# A Minibinder for a Glycosyltransferase 2-like Protein

The target was a glycosyltransferase 2-like domain-containing protein from Pseudomonadota, possibly a single domain of a larger chain.

Target sequence: MVAKISNPPWVSFQSAPTDVGLAAASGEYIVVLNNDTVVTAGWIKGLIRHLRDNKDVGIIGPITNNIGNEAKVSTRYSQIEDMHAESSEITRSRMGGGRNQYAGIFCVVFLRSTYEQIGGLCGEYGLGFFEDDDYCRRVQQNGMRAACAEDVFVHHHLSASFNKLGAEKKQALFEKNKAIYESKGERGLHTPIETYKQHILPLRPKLTSCAAEIIFCTETA

Its site combined an open strand edge, from Cys210 to Phe216, with a hydrophobic patch formed by Leu33, Trp43 and Ile44. The basic residues Lys45, Arg49 and Lys206 lay near one end of the strand, and the acidic Glu219 lay beyond the other.

Starting binder: SKEEMLKEIEEEVKKYAKSEEQLKKVMNIVKNIIFSDDDDEDEKIDIKIRADPKEGFIIDVNIQN

Here is the predicted structure of the unmutated complex.
Amino acid sequence: MVAKISNPPWVSFQSAPTDVGLAAASGEYIVVLNNDTVVTAGWIKGLIRHLRDNKDVGIIGPITNNIGNEAKVSTRYSQIEDMHAESSEITRSRMGGGRNQYAGIFCVVFLRSTYEQIGGLCGEYGLGFFEDDDYCRRVQQNGMRAACAEDVFVHHHLSASFNKLGAEKKQALFEKNKAIYESKGERGLHTPIETYKQHILPLRPKLTSCAAEIIFCTETA
Amino acid sequence: SKEEMLKEIEEEVKKYAKSEEQLKKVMNIVKNIIFSDDDDEDEKIDIKIRADPKEGFIIDVNIQN
Repeated sequence: MVAKISNPPWVSFQSAPTDVGLAAASGEYIVVLNNDTVVTAGWIKGLIRHLRDNKDVGIIGPITNNIGNEAKVSTRYSQIEDMHAESSEITRSRMGGGRNQYAGIFCVVFLRSTYEQIGGLCGEYGLGFFEDDDYCRRVQQNGMRAACAEDVFVHHHLSASFNKLGAEKKQALFEKNKAIYESKGERGLHTPIETYKQHILPLRPKLTSCAAEIIFCTETA
Repeated sequence: SKEEMLKEIEEEVKKYAKSEEQLKKVMNIVKNIIFSDDDDEDEKIDIKIRADPKEGFIIDVNIQN
């Protein structure tokens, strides 16, 4: 007897009665969101709006309190309850803004066509360091840009498993993964940091319709 | 209504969530999809959810105006 593995059943929820099943809606946007995040008001629409309005962007992520690149913004909150007001203040002053920036995999949005063209994350990096840089470099190698949305903030904290690594193990992992990353990139795509000055609109453009698939990674090690 | 939709989603997610922490995180994600700063009360939202033993939750969102 052979055990069969089937896809889990979909359960649908609607805000109003509609012929949604007749609408041609496919998940043209893929969202990857890690367990160690807290999202903010308007996060998904904000990220998708940037991709819709900037067709050469292949992957986009938010600004955050905790990343190893220039998508990091200084924050003062110490409690999540205070994060929403502070992040709203930061993003309001940057409405419509975006720039070239490697995105962090804790929260990213890309087109399904990008995934079909270049595939998924490289599994060689393990718990962390460089997996997002590797993917963003592959996006660039395929003629697209990596960007961050300066008007979307997501709170990010390290997972419990990563935090339990001692300083020596974190450094060893970093050095190992740097060597892997550099071995693939000696053909040397060096992309200068470049801002795109979009379009502070007096009103946010309305999304007419969109379809997104969110992969919420709840695995903890 | 959007509040009723959120309650229905919570009851379904409870069946598969491994902890109250996981439930709260999924509900935070969904709440910030259904309610946003630029809510249009005429927009229609369809959410499909499935639990994946390995990946956690997969959420398909369709928004129409």

This 65-residue binder paired its second strand with the target's edge, laid its second helix over the patch and turned an acidic loop toward the basic residues. Its first helix and first strand met the target's N-terminal segment.

All structures and effects on binding described here were computational predictions, with nothing measured. Each mutant was compared with its parent, the best design up to that point. Every substitution was in the binder, and residues belong to the binder unless assigned to the target.

## Alanine 51 to arginine, isoleucine 58 to leucine, aspartate 60 to serine

Ala51, on the first strand, grazed target Pro8. On the second strand, Ile58 rested against target Glu213, while Asp60 touched target Trp10 and held its negative charge near that same glutamate.

This mutant was predicted to bind more avidly than the starting design and became the parent. Arg51 formed a salt bridge with target Glu219, which also engaged Lys18 and Gln22. Leu58 lay against target Trp10 and Ile215, and Ser60 hydrogen-bonded to target Glu213. Relieving a repulsion and adding a charge pair probably helped, although their shares could not be separated.

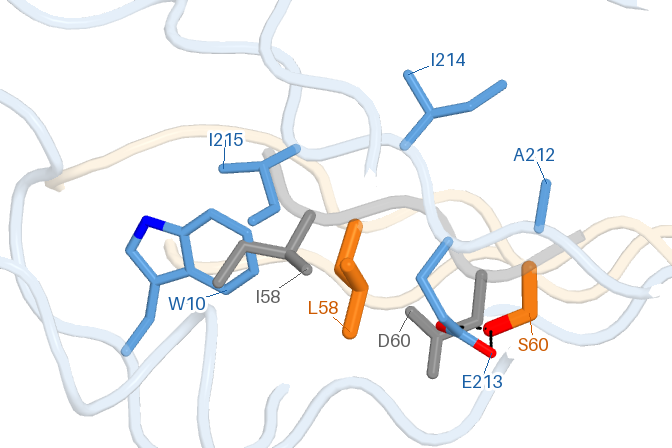
Isoleucine 58 to leucine and aspartate 60 to serine near target Trp10, Glu213 and Ile215, with old side chains gray, new ones orange and target residues blue. In every panel, a dashed line is a polar contact in that particular model; some don't hold up in repeat predictions, and the text doesn't count them.

## Asparagine 32 to histidine, glutamate 43 to serine, leucine 58 to methionine

Asn32, on the second helix, nestled against target Val39, Thr40 and Ala41, hydrogen-bonding to the backbone of target Ala41 and Gly42. Glu43, in the acidic loop, paired with target Lys45, and Leu58 contacted target Trp10 and Ile215.

The modelled interaction suffered greatly, and the parent was kept. His32 preserved the packing without the hydrogen bonds, Ser43 hardly reached the lysine, and Met58 shifted to target Glu213. The lost polar contacts offered a plausible explanation.

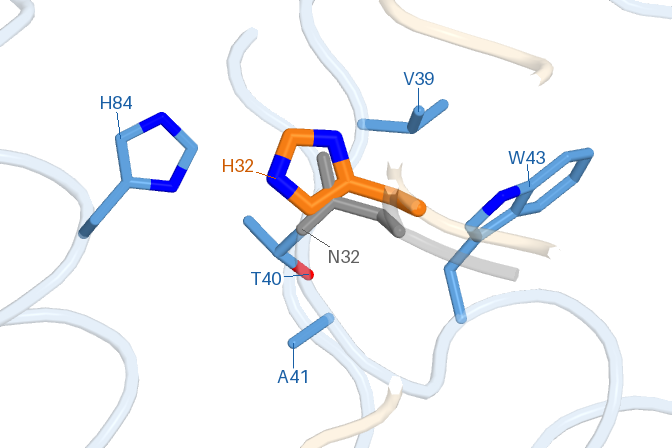
Asparagine 32 to histidine beside target Val39, Thr40 and Ala41.

## Lysine 25 to phenylalanine, aspartate 52 to valine, isoleucine 59 to methionine

Lys25, on the second helix, touched target Phe216 and hydrogen-bonded to the backbone of target Asn35. Asp52 brushed target Trp10 and Val11, while Ile59 paired and packed with target Ile214.

Against the target, this mutant was computed to perform worse than the parent. Phe25 met target Asn34, Asn35 and Phe216, Val52 made little contact, and Met59 also reached target Phe216. However, the binder shifted and lost links to target Glu219. The added packing apparently did not repay the missing polar bonds.

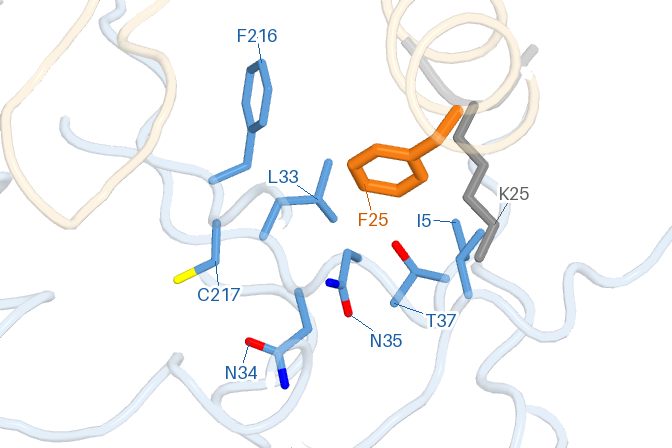
Lysine 25 to phenylalanine among target Asn34, Asn35 and Phe216.

## Isoleucine 9 to valine, arginine 50 to tyrosine, serine 60 to histidine

In the parent, Ile9 of the first helix touched target Ala3. Arg50 skimmed target Ser6, Pro8 and Glu213, and Ser60 hydrogen-bonded to that glutamate.

These substitutions left a weaker predicted binder. Val9 made only glancing contact, Tyr50 rested on target Pro8, and His60 kept the hydrogen bond. Removing a positive charge near target Glu213 may have mattered, as may the loss of links to target Glu219.

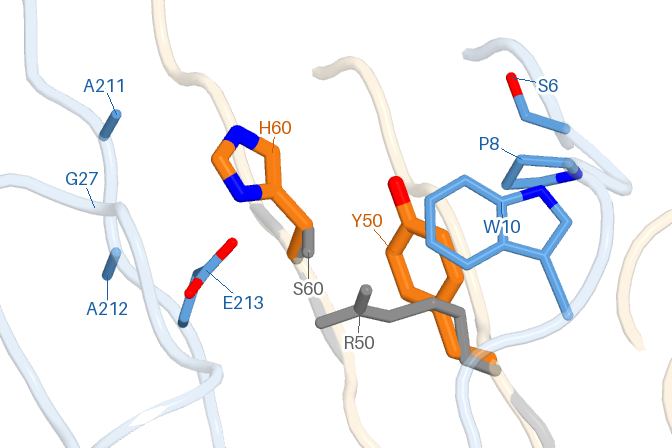
Arginine 50 to tyrosine and serine 60 to histidine near target Pro8 and Glu213.

## Glutamine 22 to asparagine, lysine 48 to glutamine, glutamate 55 to aspartate

Gln22, on the second helix, hydrogen-bonded to target Thr218 and Glu219. Glu55, on the second strand, paired with their backbone and touched target Ser12. Lys48 scarcely met target Lys4.

The changes rendered the modelled binder less sticky. Asn22 touched target Thr218 without hydrogen bonding, Asp55 bonded only to that threonine, and Gln48 remained peripheral. The salt bridges to target Glu219 also disappeared, suggesting that the shortened side chains supported this end of the site less well.

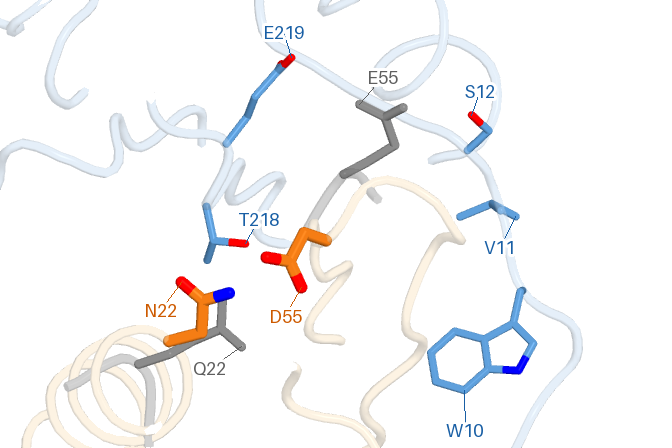
Glutamate 55 to aspartate and glutamine 22 to asparagine near target Thr218 and Glu219.

## Arginine 51 to alanine, serine 60 to threonine, asparagine 65 to glutamine

Arg51 paired with target Glu219, and Ser60 bonded to target Glu213. The terminal Asn65 lay against target Lys206 and hydrogen-bonded to target Leu207 and Ser209.

This mutant was expected to bind less avidly than the parent. Thr60 retained its hydrogen bond and Gln65 engaged target Lys206 and Leu207, but Ala51 could form no salt bridge. This was consistent with a useful role for the arginine, without isolating it.

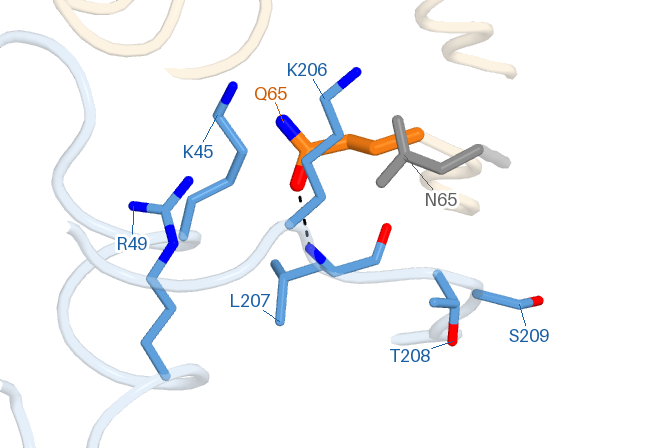
Asparagine 65 to glutamine beside target Lys206, Leu207 and Ser209.

## Aspartate 40 to serine, lysine 44 to threonine, valine 61 to glutamine

Asp40, in the acidic loop, formed a salt bridge with target Lys206. Lys44 had no lasting partner, and Val61 paired with the backbone of target Ala212.

The predicted interaction suffered severely. Ser40 lost the salt bridge, while Thr44 touched target Leu22. Gln61 kept the strand pairing but pressed against target Ile44 and Ala212, and Ile33 left target Trp43. A polar amide probably suited this hydrophobic spot poorly, compounding the lost charge pair.

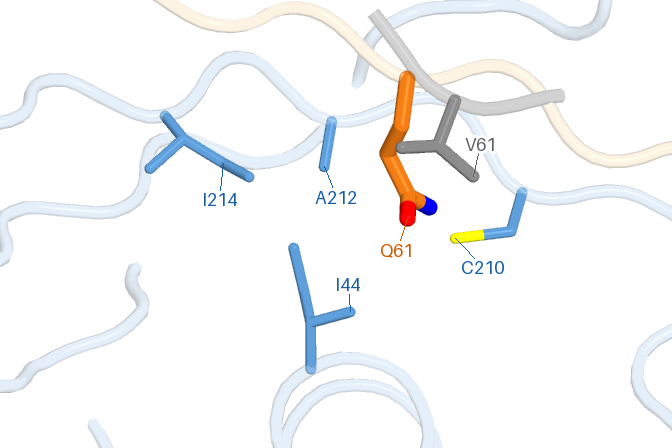
Valine 61 to glutamine near target Ile44, Ala212 and Ile214.

## Aspartate 37 to methionine, glutamate 43 to asparagine, isoleucine 47 to leucine

Asp37, in the acidic loop, grazed target Ala41 and Ser88, while Glu43 paired with target Lys45. Ile47, on the first strand, lightly touched target Val2, Ala3 and Lys4.

In the prediction, this mutant performed far worse than the parent. It could not be placed reliably on the target, so its contacts were unknown. Stripping negative charge from a loop facing basic residues was one possible cause.

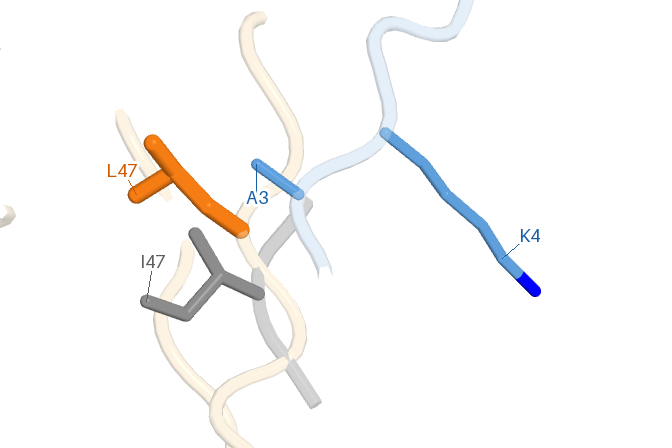
Isoleucine 47 to leucine near target Ala3 and Lys4.

## Asparagine 32 to tyrosine, serine 36 to leucine, phenylalanine 57 to leucine

Asn32 bonded to the backbone of target Ala41 and Gly42, and Ser36, just past the second helix, to target Lys45. Phe57, on the second strand, paired with target Phe216 and lay against it and target Thr218.

These substitutions left a much weaker computed binder, in a shifted position. Tyr32 extended to target His84 and Leu36 met target Ala41, but both lost their hydrogen bonds. Leu57 hardly touched target Phe216. Extra bulk on the helix side seemingly could not replace the polar bonds and aromatic contact.

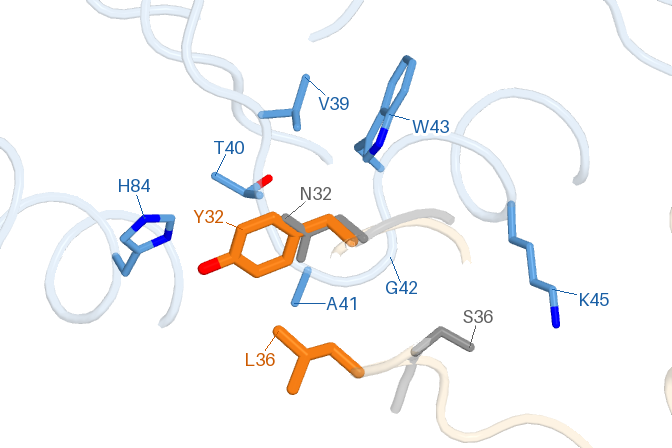
Asparagine 32 to tyrosine and serine 36 to leucine near target Ala41, Lys45 and His84.

## Lysine 25 to leucine, glutamate 43 to arginine, isoleucine 63 to lysine

Lys25 contacted target Asn35 and Phe216, and Glu43 paired with target Lys45. Ile63, on the second strand, packed against that lysine and target Cys210.

The changes were predicted to render the binder far less sticky, and no dependable arrangement of the complex emerged. Arg43 and Lys63 both introduced positive charge where the parent met target Lys45, making repulsion a reasonable inference.

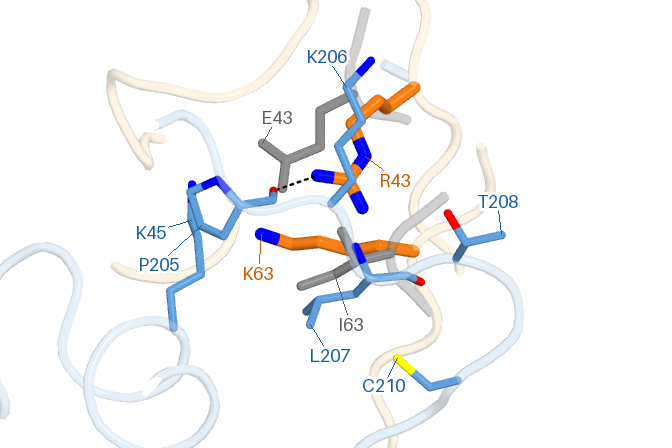
Isoleucine 63 to lysine and glutamate 43 to arginine near target Lys45, Lys206 and Cys210.

## Proline 53 to tyrosine, leucine 58 to tyrosine, serine 60 to isoleucine

Pro53, in the turn between the strands, brushed target Glu219. Leu58 touched target Trp10 and Ile215, and Ser60 bonded to target Glu213.

By prediction, this mutant was likely to bind less avidly than the parent. Tyr53 found no stable partner, Tyr58 met target Gly21 and Ile215, and Ile60 touched target Glu213 but could not hydrogen-bond to it. The binder moved and lost links to target Glu219, perhaps to accommodate the larger side chains.

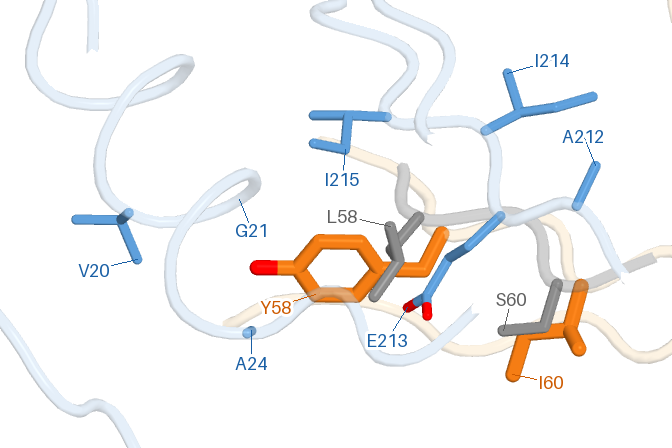
Leucine 58 to tyrosine and serine 60 to isoleucine near target Gly21, Glu213 and Ile215.

## Glutamate 12 to isoleucine, glutamate 43 to lysine, arginine 51 to tyrosine

Glu12, on the first helix, rested on target Ile5. Glu43 and Arg51 formed salt bridges with target Lys45 and Glu219, respectively.

The computed interaction suffered greatly. Ile12 kept its contact, Lys43 turned to target Leu207, and Tyr51 only skimmed the target's N-terminal segment. Asp39 gained a salt bridge with target Arg49, but this apparently did not offset the broken charge pairs at both ends of the site.

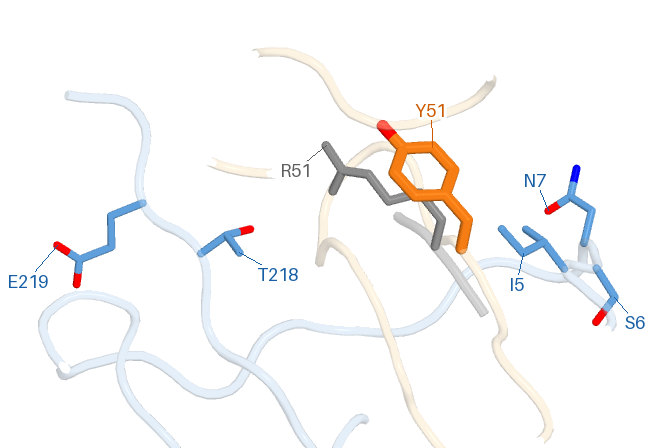
Arginine 51 to tyrosine near target Ile5, Ser6, Asn7 and Glu219.

## Asparagine 28 to isoleucine, leucine 58 to valine, isoleucine 59 to leucine

Asn28, on the second helix, hydrogen-bonded to the backbone of target Val39. Leu58 lay on target Trp10 and Ile215, and Ile59 on target Ile214.

Against the target, the modelled mutant performed worse than the parent and sat differently. Leu59 preserved the old contacts, but Ile28 lost the hydrogen bond and Val58 made little contact, probably being too short. Either loss could have loosened the fit.

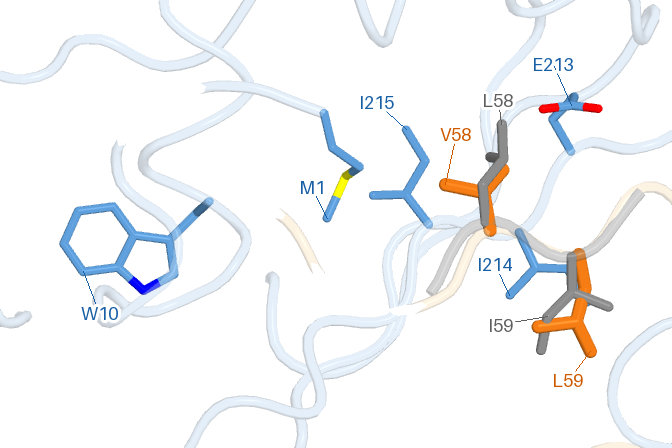
Leucine 58 to valine and isoleucine 59 to leucine beside target Glu213, Ile214 and Ile215.

## Aspartate 46 to asparagine, lysine 48 to tyrosine, phenylalanine 57 to methionine

Asp46 and Lys48, on the first strand, grazed target Val2 and Lys4, respectively. Phe57 packed against target Phe216 and Thr218.

These substitutions left a far weaker predicted binder. Asn46 stayed marginal and Tyr48 settled on target Lys4. Met57 kept the backbone pairing but lost the packing, and Lys18 and Gln22 lost their bonds to target Glu219. As with leucine at position 57, the missing aromatic ring was a likely contributor.

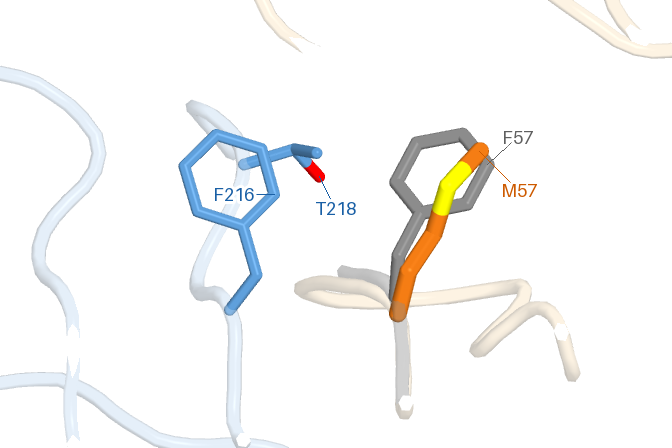
Phenylalanine 57 to methionine beside target Phe216 and Thr218.

## Methionine 5 to lysine, serine 36 to isoleucine, isoleucine 63 to glutamine

Met5, on the first helix, scarcely touched target Met1. Ser36 hydrogen-bonded to target Lys45, while Ile63 packed against that lysine and paired with target Cys210.

The changes rendered the binder much less sticky in the prediction, and it shifted. Lys5 had no consistent contact, and Ile36 met target Ala41 and Gly42. Gln63 abandoned target Cys210 for target Leu207 and Thr208. Disrupting this end of the strand pairing, together with the contacts to target Lys45, probably accounted for the decline.

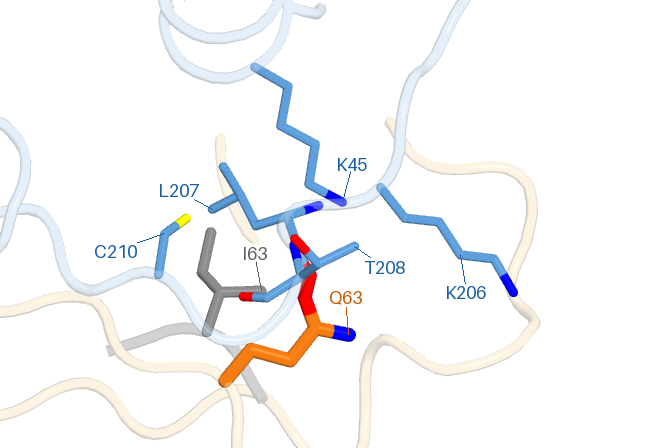
Isoleucine 63 to glutamine near target Lys45, Leu207, Thr208 and Cys210.

## Glutamine 22 to glutamate, asparagine 28 to glutamine, isoleucine 49 to valine

Gln22 hydrogen-bonded to target Thr218 and Glu219, and Asn28 to the backbone of target Val39. Ile49, on the first strand, touched target Ile5.

This mutant was predicted to bind more avidly and replaced the parent. Gln28 preserved its hydrogen bond, but Val49 lost steady contact and Glu22 lay near the like-charged target Glu219, so the local contacts did not explain the gain. The benefit may have come from a repositioning of the binder, in which Lys25 bonded to the side chain of target Asn35, Ile29 reached target Trp43, and Asp42 paired with target Lys206.

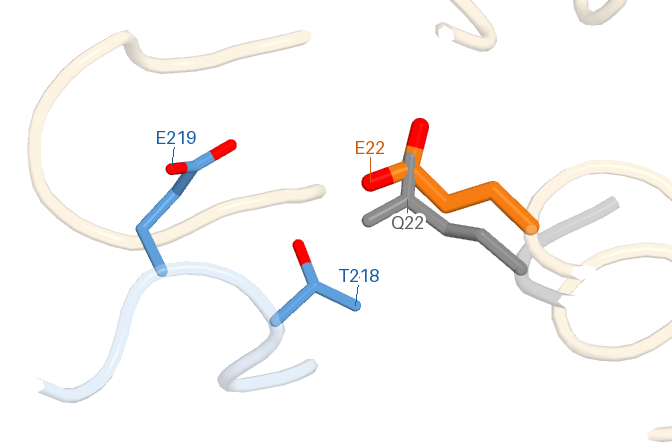
Glutamine 22 to glutamate beside target Thr218 and Glu219.

## Isoleucine 29 to valine, serine 36 to phenylalanine, glutamate 43 to histidine

Ile29, on the second helix, packed against target Leu33, Trp43 and Phe216. Ser36 and Glu43 both engaged target Lys45.

The predicted interaction suffered, and the parent was kept. Val29 exchanged target Trp43 for target Val39, and Phe36 lay on target Gly42 and Lys45 without hydrogen bonding. His43 bonded to target Lys45 and Leu207 but supplied no negative charge, and Asp42 lost its salt bridge. Both poorer packing and weaker charge pairing may have contributed.

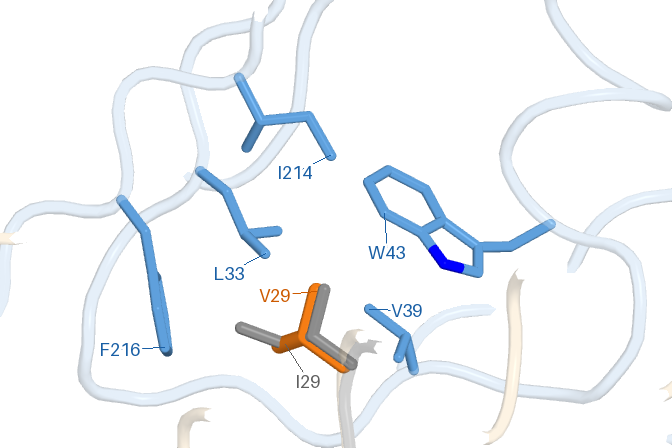
Isoleucine 29 to valine among target Leu33, Val39, Trp43 and Phe216.

## The resulting design

The best design carried alanine 51 to arginine, isoleucine 58 to leucine and aspartate 60 to serine, followed by glutamine 22 to glutamate, asparagine 28 to glutamine and isoleucine 49 to valine. It was predicted to bind far better than the starting design, with a confidently modelled interface.

Final binder: SKEEMLKEIEEEVKKYAKSEEELKKVMQIVKNIIFSDDDDEDEKIDIKVRRDPKEGFLISVNIQN

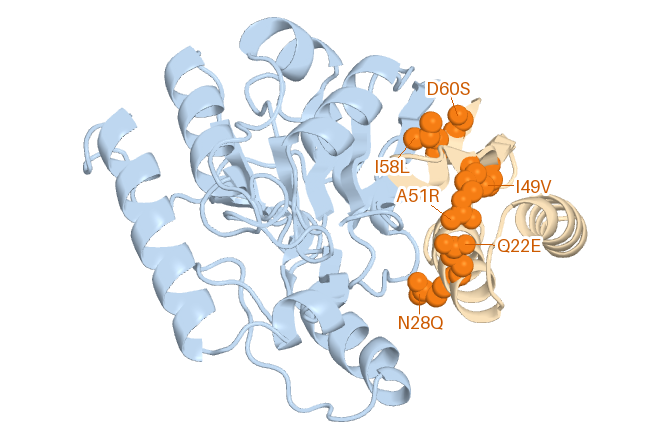
The final complex, with the target pale blue, the binder pale orange and the side chains that differ from the start as orange spheres.

## What the predictions favored

Because substitutions came in groups, preferences at single positions remained inferences. The predictions favored a binder strand paired along target Cys210 to Phe216, with aromatic Phe57 against target Phe216, aliphatic side chains at 58, 59, 61 and 63, and a small, neutral serine at 60 facing target Glu213.

On the second helix, they favored hydrophobic Val26, Ile29 and Ile33 over target Phe216, Leu33, Trp43 and Ile44. Around these lay the hydrogen-bonding Lys25, Gln28, Asn32 and Ser36, which were never profitably exchanged for hydrophobic or aromatic residues.

The favored charges largely mirrored the target's. Asp38, Asp40, Asp42 and Glu43 faced target Lys45, Arg49 and Lys206, while Lys18 and Arg51 met target Glu219 and Arg50 met target Glu213. Glu22 was an unexplained exception. The predictions argued against neutralizing or reversing the acidic loop's charge, placing polar side chains at 61 or 63, and removing the ring at 57.